# Minibinder variants against a BetI-type repressor C-terminal domain

Target, a BetI-type transcriptional repressor C-terminal domain-containing protein from an Actinomycetota bacterium: MRYLVEEDVAYQKVWLELQALAWSQPGLRERVARVHGEWRGVLLEAFERARVEHSIDIPVGVLVTLVTTFNEGVILNRASGISDGHAELLEWIERWLGDGDRGAQ

Starting binder, 71 residues: SEEEEEIDEIIDEAKEVIGGLPTLKILLFINSVFDDDDDEEEELIKIIEVQRKKFEKIAEPIAKYLGIRLN

Structure prediction before any mutation:
Amino acid sequence: MRYLVEEDVAYQKVWLELQALAWSQPGLRERVARVHGEWRGVLLEAFERARVEHSIDIPVGVLVTLVTTFNEGVILNRASGISDGHAELLEWIERWLGDGDRGAQ
Amino acid sequence: SEEEEEIDEIIDEAKEVIGGLPTLKILLFINSVFDDDDDEEEELIKIIEVQRKKFEKIAEPIAKYLGIRLN
Repeated sequence: MRYLVEEDVAYQKVWLELQALAWSQPGLRERVARVHGEWRGVLLEAFERARVEHSIDIPVGVLVTLVTTFNEGVILNRASGISDGHAELLEWIERWLGDGDRGAQ
Repeated sequence: SEEEEEIDEIIDEAKEVIGGLPTLKILLFINSVFDDDDDEEEELIKIIEVQRKKFEKIAEPIAKYLGIRLN
């Protein structure tokens, strides 16, 4: 799980600066969104396989959005030296997925 | 224009890294959560390391364009 919240500081700087620049440049914004959408498709396929194989009753789109949004939020917070709650939330997500029964929540 | 071509090239060169590293890390997360396969985990880690090396080769050109320092 540390792979989502650790390392690659140089990568994280580039990613954040590109997104900040995309905020002000519509053409770059469109390109960044396209790249994100392509990789989202890869994640949808991976999560769908895991969902079926392990009989998880959670919509794939929800899982992908949760994990990707959490990862980007971690990157943003880390840029300010904030890591409060990240490990705890990740552990909660792991338990929730391992529970496998959204009705029991 | 020349600036547009540089941005296109930076996005093209970084496309594999900008989307790939987060995706590979999330694939590791999927494998970890479902406690699936140690061999798959090791293979994903090796692929991630290859992607990190690719990023290192293009990081300075991208950082210079963006006006940032990587350290």

The site is largely helical. The binder's first helix runs past target Tyr11, Trp15 and Trp39 to a hydrophobic patch that includes Leu43, Phe47, Val67 and Leu97. Its second helix and terminal loop lie against target Ala10, Lys13 and Val14.

All structures and binding outcomes here are computed predictions, with no measurements behind them. Each variant is built on and compared with the reference, the best design up to that point.

## 1. K15L and F29W

If K15L and F29W are engineered into the starting binder, the target is predicted to find it a far tighter partner. Binder Lys15 touches only target Val35, while leucine also reaches Leu18, Arg31 and Val32. Binder Trp29 keeps the phenylalanine's contacts, adds target Phe47 and Val67, and hydrogen-bonds to Glu94. Both plausibly fill greasy surfaces better, though their shares cannot be separated. Both carry forward.

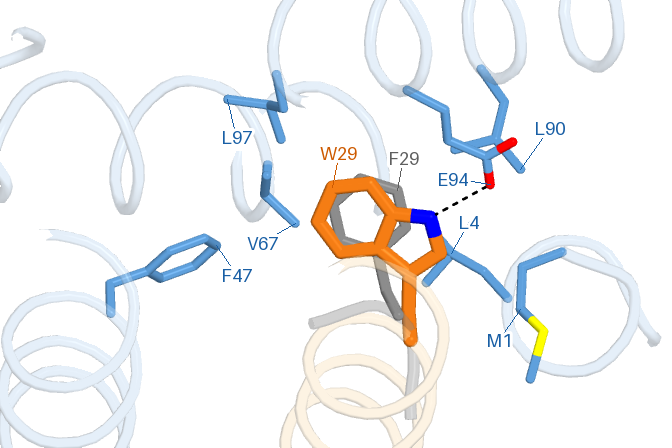
F29W near target Phe47, Val67 and Glu94, with the old side chain gray, the new one orange and target residues blue. Only one of the repeated predictions is pictured each time, with dashes for its possible hydrogen bonds; the discussion ignores those that don't recur across predictions.

## 2. G20Q, T23H and R69H

The G20Q, T23H and R69H variant seems, in the model, to bind about as strongly as the reference. Binder Gln20 settles against target Trp39, but His23 loses the threonine's contact with target Leu43. Binder position 69 still hydrogen-bonds to target Lys13 through backbone, a bond that needs no particular side chain. The reference stays.

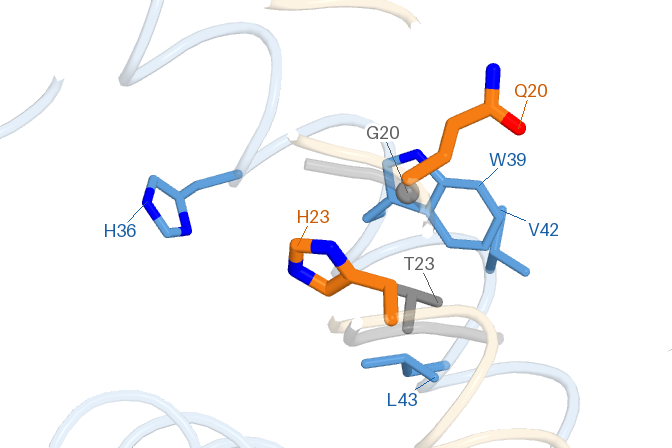
T23H and G20Q near target Trp39 and Leu43.

## 3. L15F and F55P

What L15F and F55P produce is far weaker predicted binding. Binder Phe15 picks up target Leu28 but loses Val32 and Val35. Binder Phe55 covers target Ala10, Tyr11 and Val14, whereas proline only grazes Tyr11. Proline also lacks a backbone NH and may distort the second helix, whose Tyr65 and Leu66 lose contacts. Either mutation could be responsible, and neither is kept.

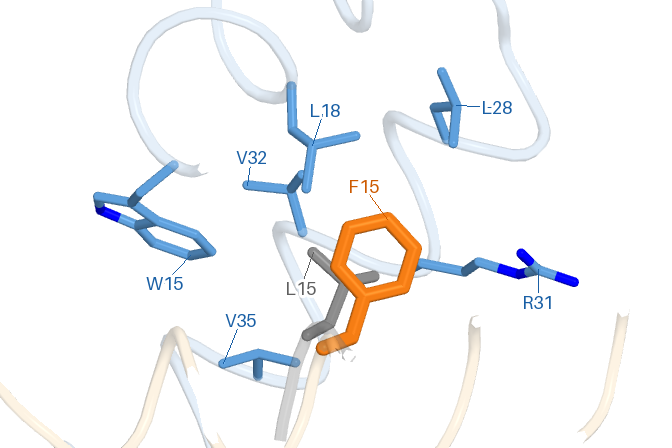
L15F near target Leu28, Val32 and Val35.

## 4. I45M and Y65H

With I45M and Y65H introduced, computed affinity holds steady. Binder position 45 has no lasting target contact with either side chain. Binder His65 gives up the tyrosine's packing on target Leu21 and its hydrogen bond to Gln25, which suggests these contribute little. The reference is unchanged.

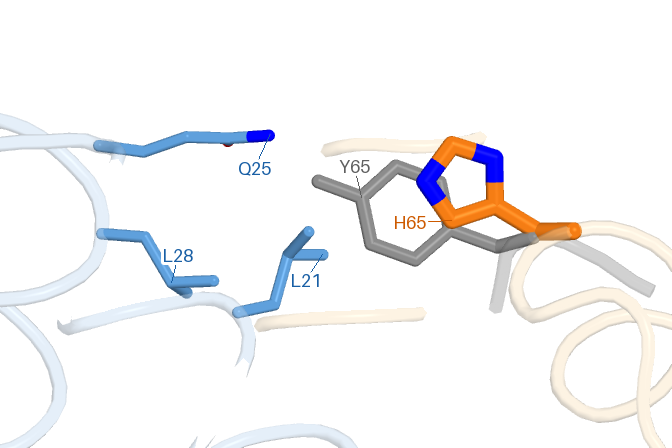
Y65H near target Leu21 and Gln25.

## 5. L28T, F34Y and L70Y

For L28T, F34Y and L70Y, the predicted outcome is a loss of affinity. Binder Thr28 still touches target Tyr3, and Tyr70 trades target Val14 for Ala10. Binder Tyr34 keeps the phenylalanine's packing but loses a backbone hydrogen bond to target His54. Binder Leu15 and Trp29 also lose some packing, so the cost may be spread across the interface. All three are dropped.

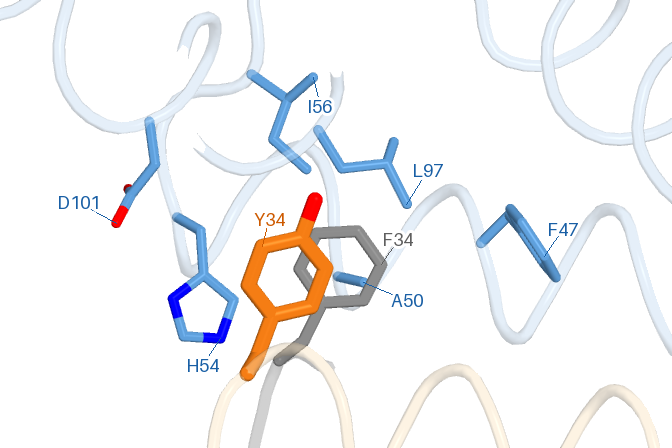
F34Y near target Ala50, His54, Ile56 and Leu97.

## 6. L21I and D35Y

Trying L21I and D35Y makes binding rise, per the model. Binder position 21 rests on target Tyr11 either way. Binder Asp35 sits close to target Glu53, another negative charge; tyrosine removes that pairing, hydrogen-bonds to Glu53 and packs against Ala50. D35Y is thus the likelier contributor, though it is not tested alone. This variant becomes the reference.

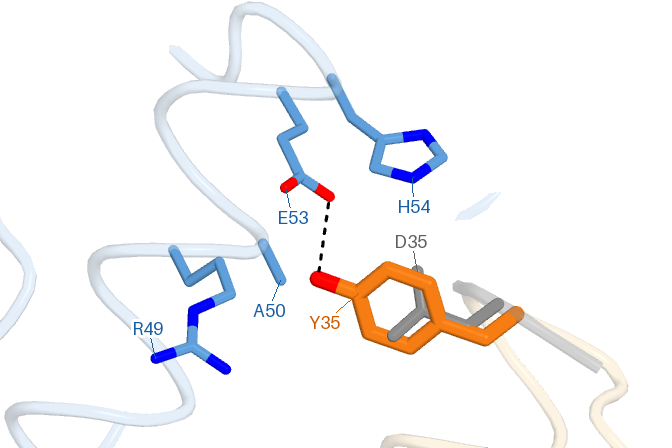
D35Y near target Ala50 and Glu53.

## 7. G20K and I30L

If G20K and I30L are built in, the target is expected to find the binder an essentially unchanged partner. Binder Lys20 leans on target Trp39, which glycine hardly reaches, and Leu30 adds target Ala46 to its Phe47 contact. As in variant 2, a longer side chain at position 20 comes with no evident benefit. Neither is retained.

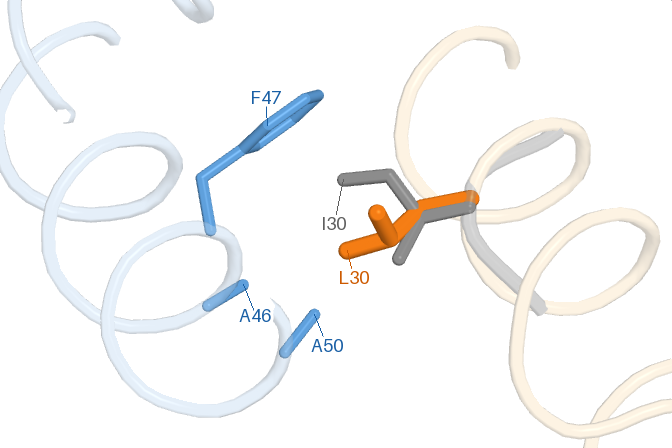
I30L near target Ala46 and Phe47.

## 8. I26L and L70N

The I26L and L70N variant appears to bind less strongly than the reference in the prediction. Binder Leu26 keeps target Leu4, Leu43 and Val67 but loses Thr68. Binder Asn70 leaves the surface around target Val14 that leucine brushes, and binder Leu66 also loses Val14. Thinner hydrophobic packing at either spot could explain the drop. The reference stands.

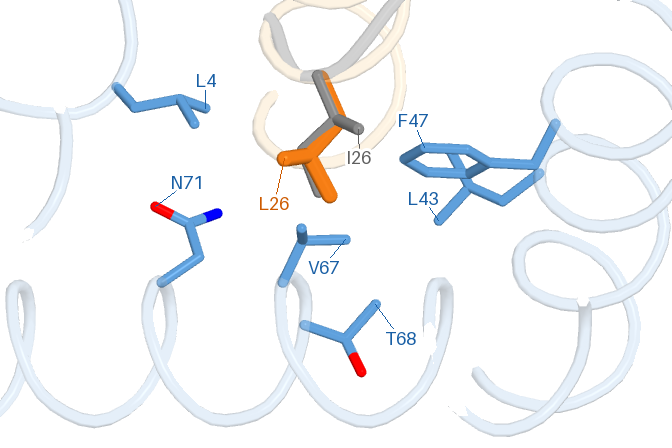
I26L near target Leu43, Val67 and Thr68.

## 9. I18M and T23F

What I18M and T23F yield is virtually unaltered predicted binding. Binder Met18 touches the same target residues as isoleucine: Tyr11, Val14 and Trp15. Binder Phe23 extends beyond target Trp39 and Leu43 to His36 and Thr68, while binder Tyr35 loses its hydrogen bond to target Glu53. Gains and losses may cancel, and the pair is set aside.

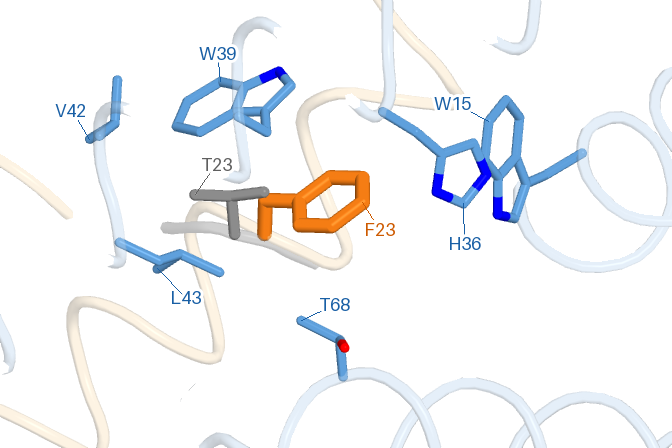
T23F near target His36, Trp39, Leu43 and Thr68.

## 10. I62L and L66Y

With I62L and L66Y in place, modelled affinity stays about level. Binder position 62 shifts from target Val14 to Leu18. Binder Tyr66 leaves target Val14 and Glu17 for Leu21 and Leu28, and hydrogen-bonds to Arg31. The second helix apparently swaps one patch for a comparable one. Neither mutation is adopted.

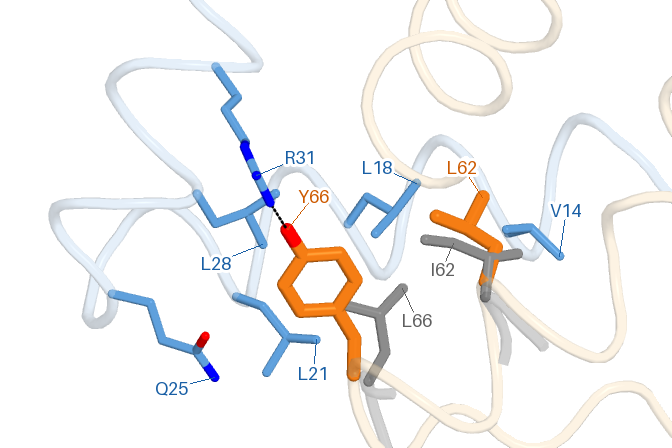
L66Y and I62L near target Val14, Leu18 and Arg31, with the old binder overlaid on the new pose.

## 11. K25A, W29F and Y35D

For K25A, W29F and Y35D, the prediction is reduced affinity. Binder Ala25 touches target Tyr3 but cannot form the lysine's salt bridge to target Asp8. Binder Phe29 loses target Phe47, Val67 and the Glu94 hydrogen bond, and Asp35 again faces target Glu53. The result fits variants 1 and 6 without singling out one cause. The reference stays.

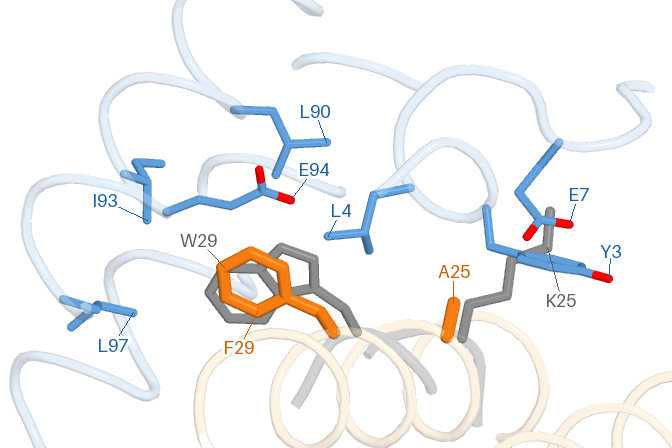
W29F and K25A near target Tyr3, Leu4 and Glu94.

## 12. E16M and E41L

Trying E16M and E41L makes binding drop, per the model. Binder Met16 removes a like-charge pairing with target Glu38 and packs against Val35, Glu38 and Trp39, which looks favorable. However, binder Leu41 loses the glutamate's hydrogen bond to target Tyr3, and binder Ile62 and Leu66 come off target Val14. These losses may outweigh the gain. Both are discarded.

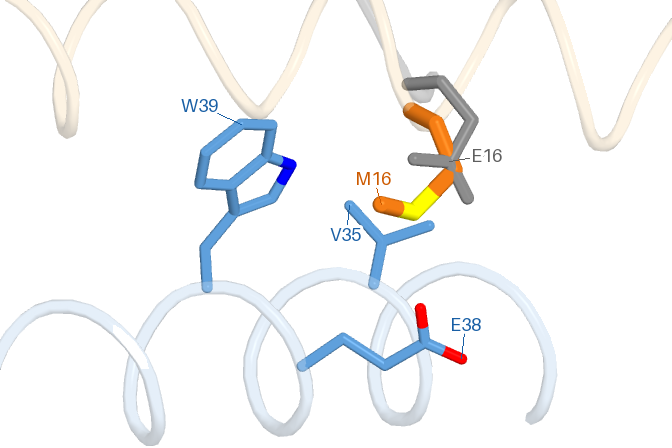
E16M near target Val35, Glu38 and Trp39.

## 13. G19S and P22G

If G19S and P22G are introduced, the target is predicted to find the binder a tighter partner. Binder Ser19 packs against target Trp15 and Trp39, which glycine only skims. Binder Gly22 gives up the proline's contact with target Tyr11. Removing a mid-helix proline may relieve strain, but the contacts alone do not settle the cause. Both carry forward.

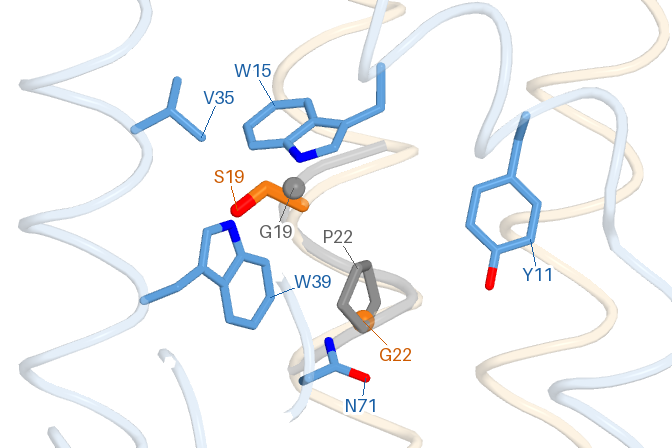
G19S and P22G near target Tyr11, Trp15 and Trp39.

## 14. L24D, I26F and I68V

The L24D, I26F and I68V variant seems, by computation, to bind more strongly than the reference. Binder position 24 has no steady target contact before or after, and Val68 keeps target Glu17 but loses Lys13. Binder Phe26 retains target Leu43 and Val67, trading Thr68 for Leu4, Trp39 and Asn71. Binder Ser19 now hydrogen-bonds to target Glu38. A ring filling the pocket at position 26 is the most plausible explanation, and all three mutations join the reference.

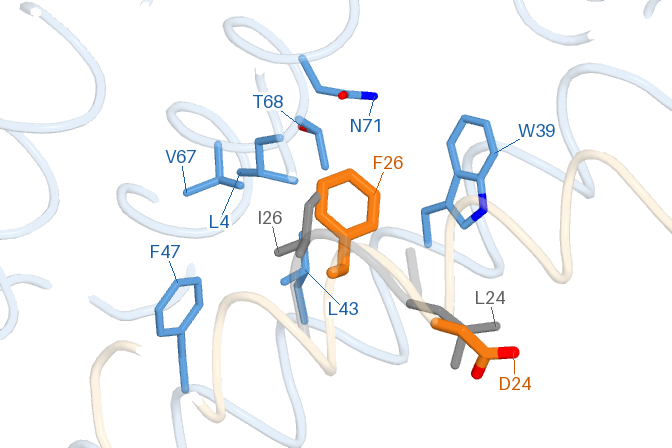
I26F and L24D near target Leu4, Trp39, Leu43 and Val67.

## 15. S19M and F26Y

What S19M and F26Y give is about the same predicted binding. Binder Met19 replaces the serine's hydrogen bond to target Glu38 with packing. Binder Tyr26 stays in the pocket, losing target Leu4 but touching Thr68 and hydrogen-bonding to Asn71. The hydroxyl seems to be accommodated without net benefit. The reference is retained.

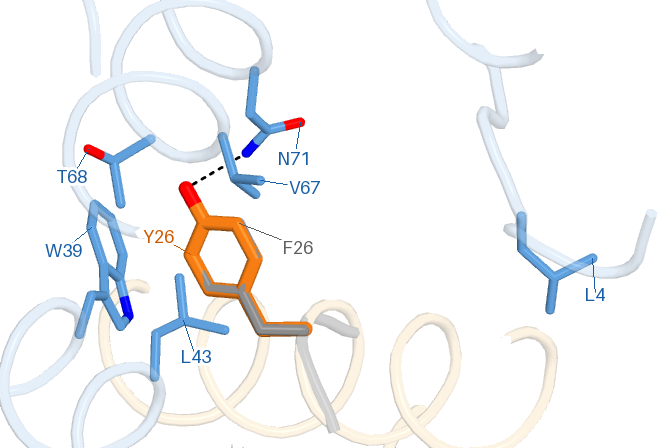
F26Y near target Trp39, Thr68 and Asn71.

## 16. S19G and F26Y

With S19G and F26Y introduced, predicted affinity holds steady. Binder Gly19 loses target Val35 and Glu38 but keeps the backbone hydrogen bond to Trp39. Binder Tyr26 keeps the phenylalanine's contacts, adds target Thr68 and again hydrogen-bonds to Asn71. Since methionine and glycine fare alike beside Tyr26, the side chain at 19 appears to matter little here. The reference stays.

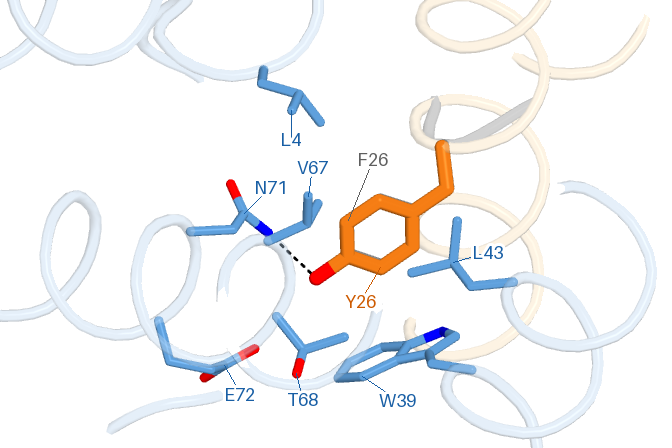
F26Y near target Leu4, Val67 and Asn71.

## 17. S19G and F26E

For S19G and F26E, the modelled outcome is a loss of affinity. Binder Gly19 only grazes target Val35. Binder Glu26 keeps target Trp39 and Leu43 but loses Leu4, Val67 and Asn71. This variant differs from variant 16 only at position 26, which implicates the glutamate, probably because a charge suits this hydrophobic pocket poorly. Neither mutation is kept.

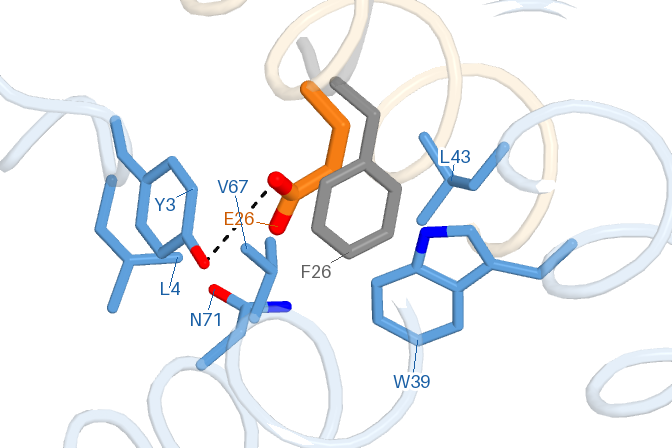
F26E near target Leu4, Trp39, Leu43 and Val67.

## What the target wants

The best design is variant 14, carrying K15L, G19S, L21I, P22G, L24D, I26F, F29W, D35Y and I68V. It is predicted to bind far better than the starting binder, with a confidently modelled interface.

Final sequence: SEEEEEIDEIIDEALEVISGIGTDKFLLWINSVFYDDDDEEEELIKIIEVQRKKFEKIAEPIAKYLGVRLN

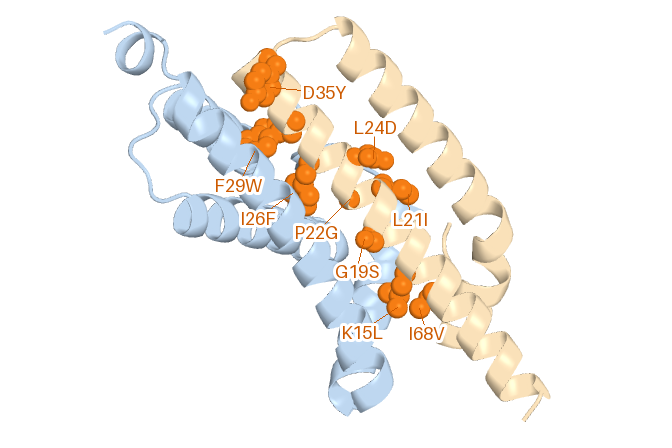
The final complex, with the target pale blue, the binder pale orange and side chains that differ from the start as orange spheres.

The predictions favor a first helix with large hydrophobic anchors: phenylalanine or tyrosine at binder position 26, between target Trp39, Leu43 and Val67, and tryptophan at 29, reaching target Phe47 and Glu94. They also favor binder Leu15 against target Leu18 and Val35, and binder Tyr35 beside target Glu53. Most of these preferences are inferred from combined mutations.

The best models retain binder Phe34 near target His54, Phe55 over target Tyr11, and hydrophobic cover on target Val14. Polar support comes from binder Lys25 with target Asp8 and binder Glu41 with target Tyr3. Binder positions 19, 20, 23, 45 and 65 appear tolerant, and extra contacts there do not reliably improve predicted binding.

The predictions argue against glutamate at binder position 26 and, less directly, against aspartate at 35 and proline within the helices at 22 or 55.